A tryptophan on one helix is the most distinctive residue of this site on the CRISPR-associated endoribonuclease Cas2 from a Chloroflexota bacterium. The binder is an antibody Fv. All structures and binding effects here are computed, not measured, and may be mistaken.

Target: MRYLISYDLRAPNRDYERLYSALDGIGAKRVLESAWAVQVTNMGAAGIRDWVRQYTDDDDGVLVSPLQTDWAAWRAQVNINDV

Starting Fv: VH: QVQLQQSGPGLVKPSGTLSLTCAVSGASISSYDYWSWVRQSPGRGLEWIGGIHYNGETDYSPSLKSRVTMSVDQPKNQFSLHLTSVTAADTAVYYCARSEGMRQYWGQGTLVTVSS VL: DIQLTQSPSSLSVSVGDRVTITCRASQAILNFLAWYQQKPGKAPKLLLYAADILQSGVPSRFSGSGSGTDFTLTISSLQPEDFATYYCQHYFNGVFFGGGTKVEIK

Modelled complex:
Amino acid sequence: MRYLISYDLRAPNRDYERLYSALDGIGAKRVLESAWAVQVTNMGAAGIRDWVRQYTDDDDGVLVSPLQTDWAAWRAQVNINDV
Amino acid sequence: QVQLQQSGPGLVKPSGTLSLTCAVSGASISSYDYWSWVRQSPGRGLEWIGGIHYNGETDYSPSLKSRVTMSVDQPKNQFSLHLTSVTAADTAVYYCARSEGMRQYWGQGTLVTVSS
Amino acid sequence: DIQLTQSPSSLSVSVGDRVTITCRASQAILNFLAWYQQKPGKAPKLLLYAADILQSGVPSRFSGSGSGTDFTLTISSLQPEDFATYYCQHYFNGVFFGGGTKVEIK
């Protein structure tokens, strides 16, 4: 299943390179500045959220949602069909 | 408290279809959890068979993909496994499982023997 | 496919011993590694996930470490209820299990 991962990183001076490297490590593709898309098997949205939260602070926001075939994007960094 | 209760025949004839059901209580199967099947045999150890998402989308082990189907019965709050064209190599204890976030909880197991 | 190689396949140990079990992945799997305990006639029981996070209700004598390809489960002081078979599992983009490590009384 394809998922959209979105986050709200609330500490502007914090180094989030661990988060970006981890997302790259699972094969996620950056769609927008704070939104990524990934293909996942054997895991639902809550599993992905809990995994992402290992790399964020407790006051950061994390949203994970299934990405179905009826999507649209404007000025995206990648085509979601290639994810 | 969420519980997984397995049911189905413990004996299946060769070339027949293995059919198992996992009944869920204490939670809705329509949640965003992941519902899966695993089997265990003395010769192969633990082997993932596949799983099903809340929307009915399935993931199957490549080695079993041609013979396996899974389904959800939302009114009965159950999910099911069907494995076709069974042989003695499919004799195993079959477990259903629930993935809640990064945690996994297992049913009690059902021994299925493939024999004439 | 990812292969998980557990070492050793069996251990003969005494109560109070420090037990170390290793799991090696055939390719890097980040921290998507879980450890399970299984007693005869029972389903596997989750001990740790994400390589080193302890499942609720699991005693603190169990710990995990590692990332990438090399992972370790440690039991700091073995108790009588810890005689069981232990499995590692990888659970991202496929599900794969190690061959198991049987921990038995010396």

Numbering is sequential along each chain. Binder residues carry VH or VL, and unlabelled residues are the target's. Initially, VL covers the helical face around Ile26, Trp51 and Gln54, VH reaches Met1, and both meet the loop from Thr41 to Gly44.

## Variant 1: VL 32

Once VL phenylalanine 32 is mutated to leucine, the Fv becomes a tighter binder in the prediction. The CDR-L1 phenylalanine lies against Ile26, Met43 and Trp51, while leucine keeps only Trp51. VL Leu30 now reaches Trp51 too, and VH Tyr34 meets Thr41, although VL Asn93 loses its backbone hydrogen bond there. The smaller hydrophobe may let its neighbours settle closer. This becomes the baseline.

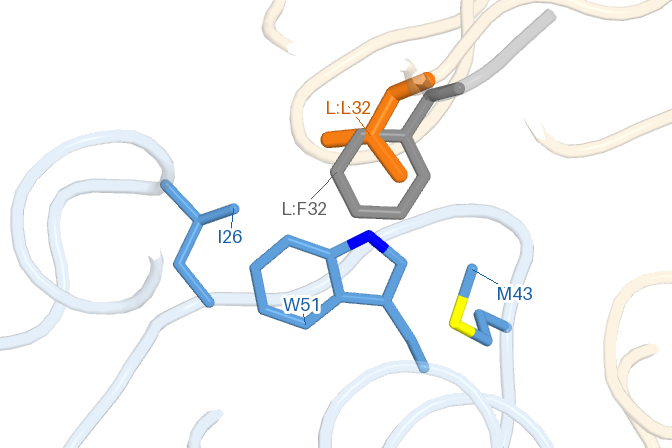
VL phenylalanine 32 (gray) to leucine (orange), with target Ile26, Met43 and Trp51 in blue. These views use one predicted model apiece and draw its polar contacts as dashes; the text follows the consensus of the predictions, so the two can differ.

## Variant 2: VH 59 and 99

Introduced together, VH aspartate 59 to glutamate and VH serine 99 to glycine give an improved predicted affinity. The longer CDR-H2 carboxylate keeps aspartate's Thr41 contact and adds hydrogen bonds to the Met1 and Asn42 backbones. Glycine gives up serine's bonds to Asn42, but framework VH Trp48 picks that residue up. Extra reach plausibly helps, though neither mutation is tested alone. Both join the baseline.

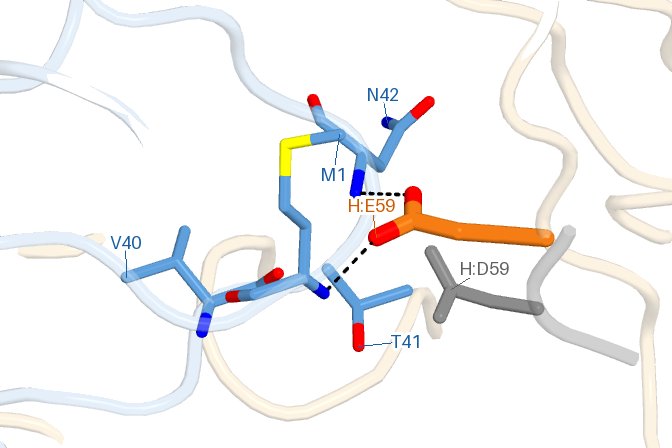
VH aspartate 59 to glutamate, with Met1, Thr41 and Asn42.

## Variant 3: VH 53 and 55, VL 31

VH histidine 53 to phenylalanine, VH asparagine 55 to leucine and VL asparagine 31 to tryptophan: a far worse predicted binder. No reliable pose emerges. In the baseline, VH His53 rests on Met1, VH Asn55 is peripheral, and VL Asn31 hydrogen-bonds to Trp51 and Gln54. Replacing that small amide with an indole is one suspect.

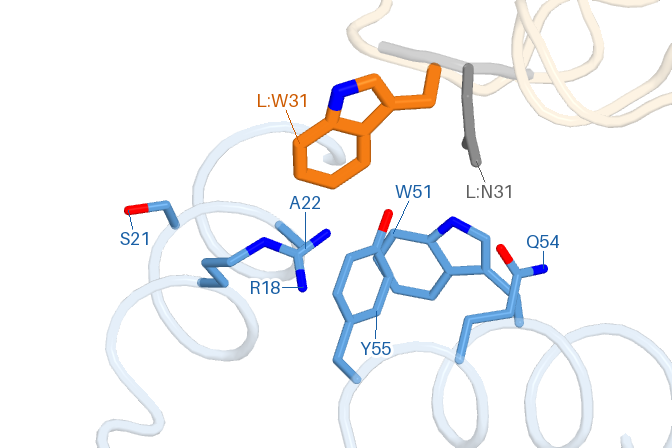
VL asparagine 31 to tryptophan, near Trp51, Gln54 and Tyr55.

## Variant 4: VL 50 and 92

With VL alanine 50 to tyrosine and VL phenylalanine 92 to leucine, the modelled binder becomes much weaker. Tyrosine gains contacts with Gly47 and Trp51. However, the CDR-L3 phenylalanine spans Ile26, Val40, Met43, Ile48 and Trp51, with a backbone bond to Thr41, and leucine retains only Ile26. Vacating that hydrophobic patch probably costs more than tyrosine adds.

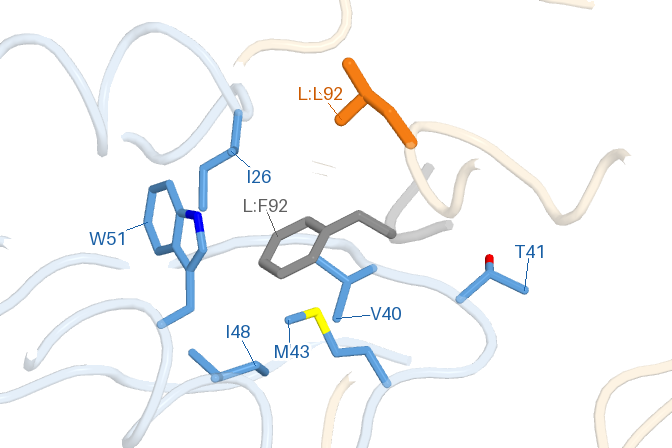
VL phenylalanine 92 to leucine, with Ile26, Val40, Met43, Ile48 and Trp51.

## Variant 5: VH 100

Introduced alone, VH glutamate 100 to asparagine leaves the predicted affinity severely compromised. This CDR-H3 glutamate has no stable target contact, yet the variant cannot be placed with confidence. The contacts don't explain the result.

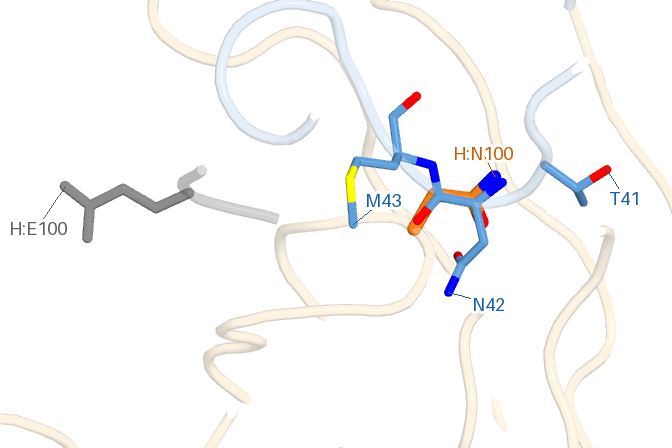
VH glutamate 100 to asparagine, overlaid on the earlier pose near Thr41, Asn42 and Met43.

## Variant 6: VH 101, VL 93

VH glycine 101 to leucine with VL asparagine 93 to glycine: a much worse binder by prediction. The pose becomes uncertain. VH Gly101 only grazes Met43, Ala46, Gly47 and Asp50, and VL Asn93 brushes Ile26 and Gln39. Leucine may lack room, or the new glycine may loosen CDR-L3.

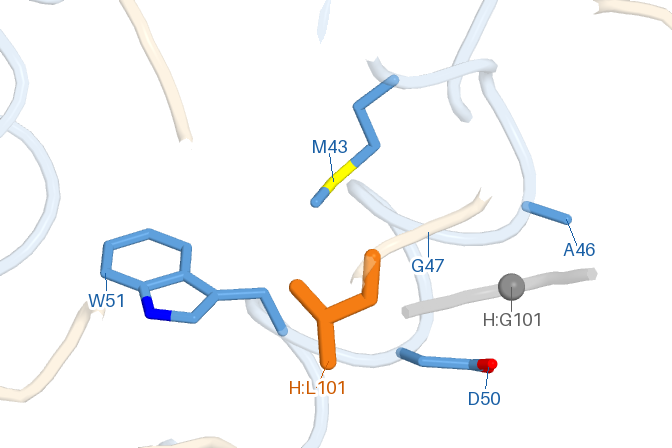
VH glycine 101 to leucine, overlaid on the earlier pose near Met43, Ala46, Gly47 and Asp50.

## Variant 7: VL 50

Once VL alanine 50 to tyrosine is introduced alone, the Fv is predicted to bind neither more tightly nor more weakly. Alanine hardly reaches Gln54, whereas the CDR-L2 ring lies against both Gln54 and Trp51. VH Met102 loses Gly47, perhaps offsetting the gain. The baseline stays, and variant 4's drop now points to VL Leu92 or the pairing.

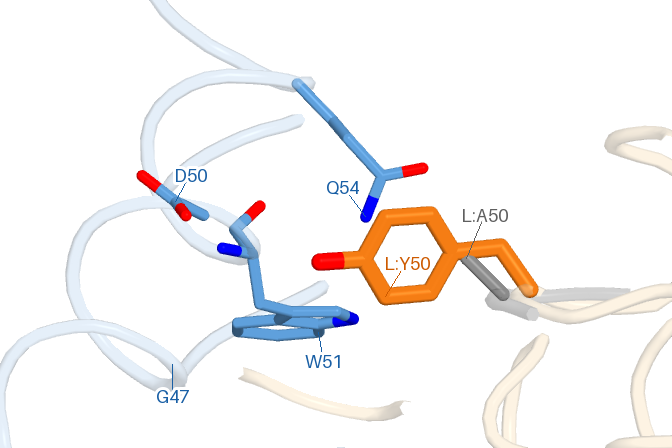
VL alanine 50 to tyrosine, with Trp51 and Gln54.

## Variant 8: VL 53, 92 and 93

Combined, VL isoleucine 53 to serine, VL phenylalanine 92 to aspartate and VL asparagine 93 to methionine give a sharply reduced computed affinity. No dependable pose is found. VL Ile53 and VL Asn93 are marginal contacts, so the likeliest problem is a carboxylate, costly to desolvate, in the hydrophobic patch that VL Phe92 fills.

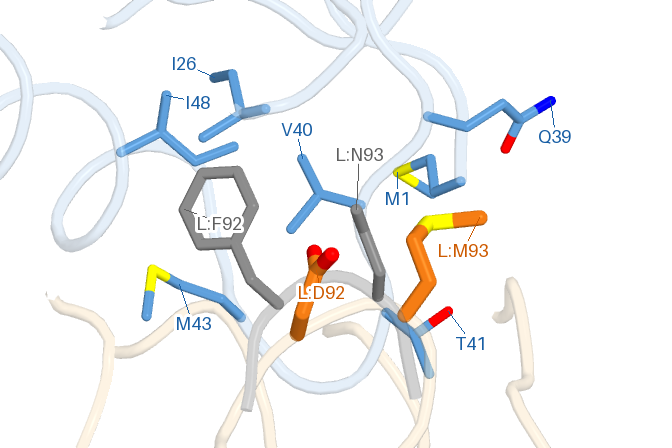
VL phenylalanine 92 to aspartate and asparagine 93 to methionine, overlaid on the earlier pose near Ile26, Val40 and Met43.

## Variant 9: VH 33 and 34

VH aspartate 33 to asparagine with VH tyrosine 34 to threonine: a far poorer predicted binder. The model finds no convincing placement. In CDR-H1, the aspartate sits against Gly44 and bonds to the Ala46 backbone, while the tyrosine covers Asn42. A carboxylate suits the free backbone amides at a helix's start, so losing either charge or ring could matter.

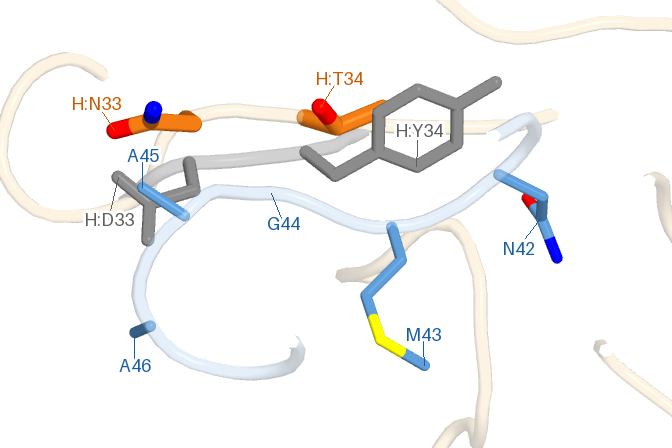
VH aspartate 33 to asparagine and tyrosine 34 to threonine, overlaid on the earlier pose near Asn42, Gly44 and Ala46.

## Variant 10: VH 54 and 100, VL 50

With VH tyrosine 54 to serine, VH glutamate 100 to asparagine and VL alanine 50 to tyrosine, the Fv becomes a tighter binder in the model. VH 54 has no lasting contact either way. VH Asn100, unlike the glutamate, bonds to the Gly44 backbone and touches Gly47. VL Tyr50 covers Trp51 and Gln54 and bonds to the Trp51 backbone. VH Gly101 and VH Arg103 take over hydrogen bonding to Asn42 from VH Trp48.

Alone, VH Asn100 is predicted to be very harmful and VL Tyr50 neutral, so the gain seems to depend on context. All three mutations enter the baseline.

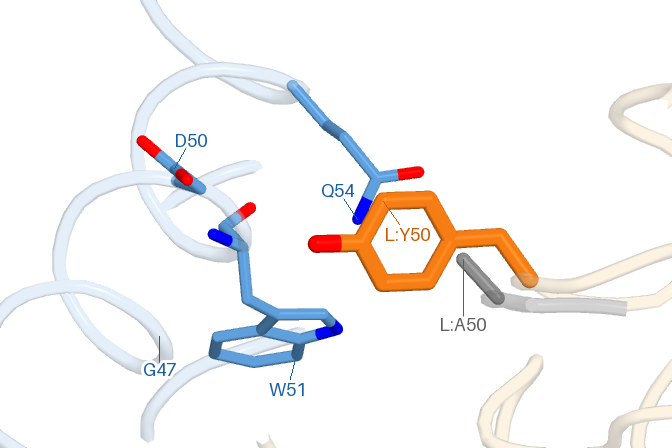
VL alanine 50 to tyrosine, with Gly47, Trp51 and Gln54.

## Variant 11: VL 92

Introduced into this baseline, VL phenylalanine 92 to leucine leaves the predicted affinity conserved. The ring now touches only Gly25 and Ile26, and leucine keeps Ile26, while VL Asn93 loses its Gln39 backbone bond. There is apparently less packing to forfeit than in variant 4. Phenylalanine stays.

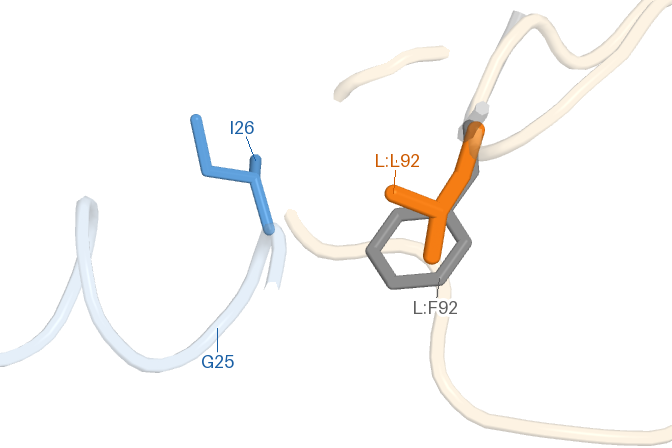
VL phenylalanine 92 to leucine, with Gly25 and Ile26.

## Variant 12: VH 101, VL 50 and 93

VH glycine 101 to phenylalanine, VL tyrosine 50 to isoleucine and VL asparagine 93 to glycine: a much worse modelled binder. The pose shifts. VH Phe101 touches Met43 but lacks glycine's bonds to Asn42. VL Ile50 meets Ile26 and Trp51 without tyrosine's hydrogen bond, and VL Gly93 loses the bonds to Gln39 and Thr41. VH Asp33 also leaves its helix. New packing seems unable to replace this polar network.

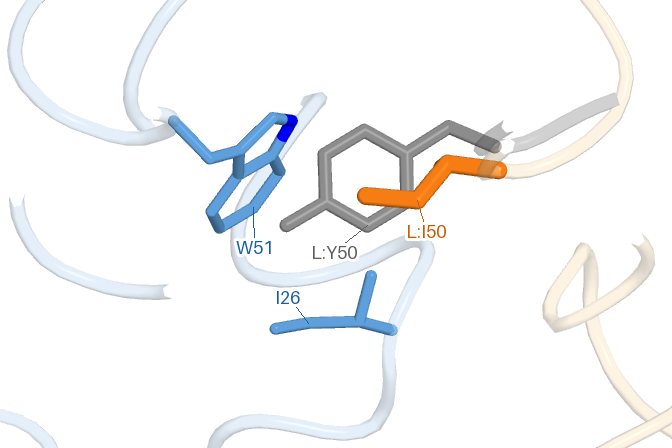
VL tyrosine 50 to isoleucine near Ile26 and Trp51, with the old binder overlaid on the new pose.

## Variant 13: VH 33 and 59, VL 30

Once VH aspartate 33 to phenylalanine, VH glutamate 59 to serine and VL leucine 30 to phenylalanine are introduced, predicted binding becomes far weaker. No trustworthy pose remains. The variant removes carboxylates that bond to target backbone, at Ala45 and Ala46 and at Met1 and Asn42. It also enlarges a leucine seated against Gly25, Ile26 and Trp51. Any of these could be responsible.

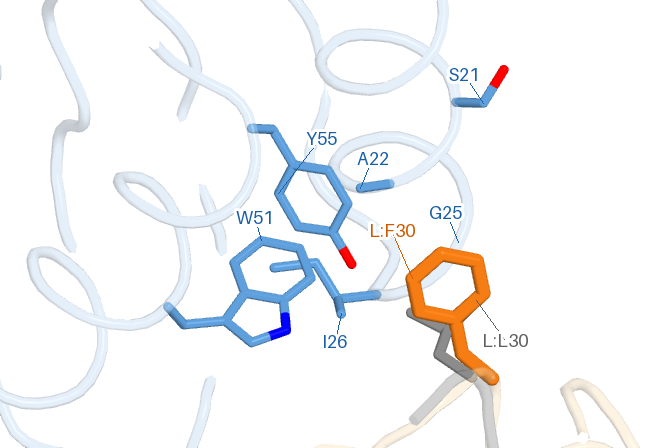
VL leucine 30 to phenylalanine, with Gly25, Ile26 and Trp51.

## Variant 14: VH 104, VL 92

Together, VH glutamine 104 to glutamate and VL phenylalanine 92 to leucine give an essentially conserved computed affinity. Neither residue at VH 104 engages the target, and leucine again keeps Ile26 but not Gly25. The added charge appears immaterial, and the baseline stands.

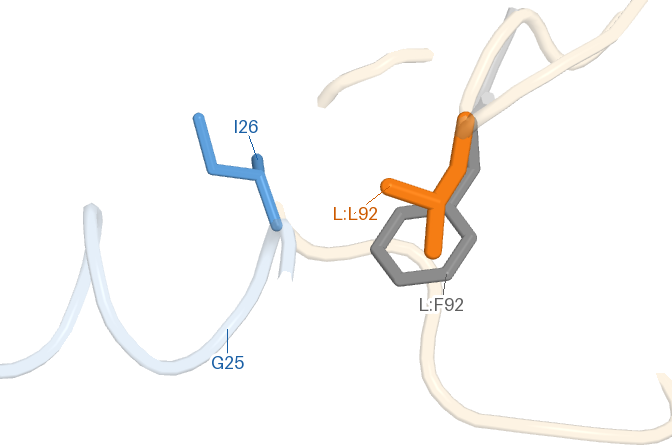
VL phenylalanine 92 to leucine, beside Gly25 and Ile26.

## Variant 15: VH 102

VH methionine 102 to phenylalanine: no real change in predicted binding. The methionine no longer holds a consistent target contact, and the ring makes none, which probably explains the indifference. Methionine stays.

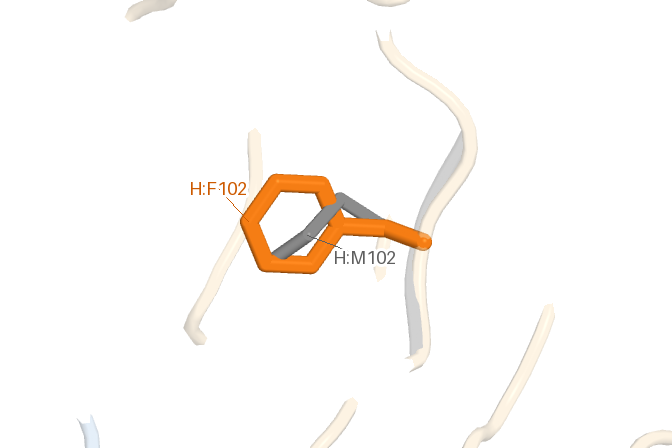
VH methionine 102 to phenylalanine, with no target residue close enough to draw.

## What this target wants

The best design is variant 10, with a confidently modelled interface and far better predicted binding than the start. It carries VH Ser54, Glu59, Gly99 and Asn100, plus VL Leu32 and Tyr50.

Final Fv: VH: QVQLQQSGPGLVKPSGTLSLTCAVSGASISSYDYWSWVRQSPGRGLEWIGGIHSNGETEYSPSLKSRVTMSVDQPKNQFSLHLTSVTAADTAVYYCARGNGMRQYWGQGTLVTVSS VL: DIQLTQSPSSLSVSVGDRVTITCRASQAILNLLAWYQQKPGKAPKLLLYYADILQSGVPSRFSGSGSGTDFTLTISSLQPEDFATYYCQHYFNGVFFGGGTKVEIK

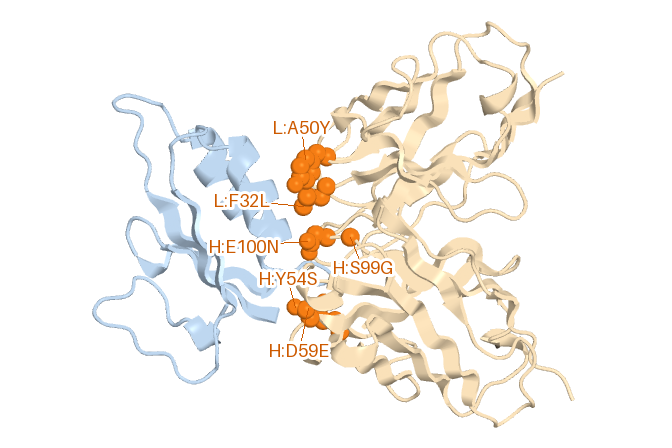
The final complex, target pale blue and binder pale orange, with side chains changed from the start as orange spheres.

Around Ile26 and Trp51, the predictions favor moderately sized hydrophobes: leucines at VL 30 and 32, and phenylalanine at VL 92, where leucine suffices only in the later pose. VL Asn31 and VL Tyr50 add hydrogen bonds along the helix bearing Trp51 and Gln54.

From Gln39 to Ala46, they favor partners for the target's backbone: carboxylates at VH 33 and 59, asparagine at VL 93, and asparagine at VH 100 only alongside its companion mutations. VH Tyr34, Gly101 and Arg103 surround Asn42, while VH His53 packs against Met1.

They disfavor variants that put bulk at VH 101 or VL 31, place charge at VL 92, or remove those carboxylates, although each warning comes from combined mutations. The changes tried at VH 102 and 104 offer no predicted gain.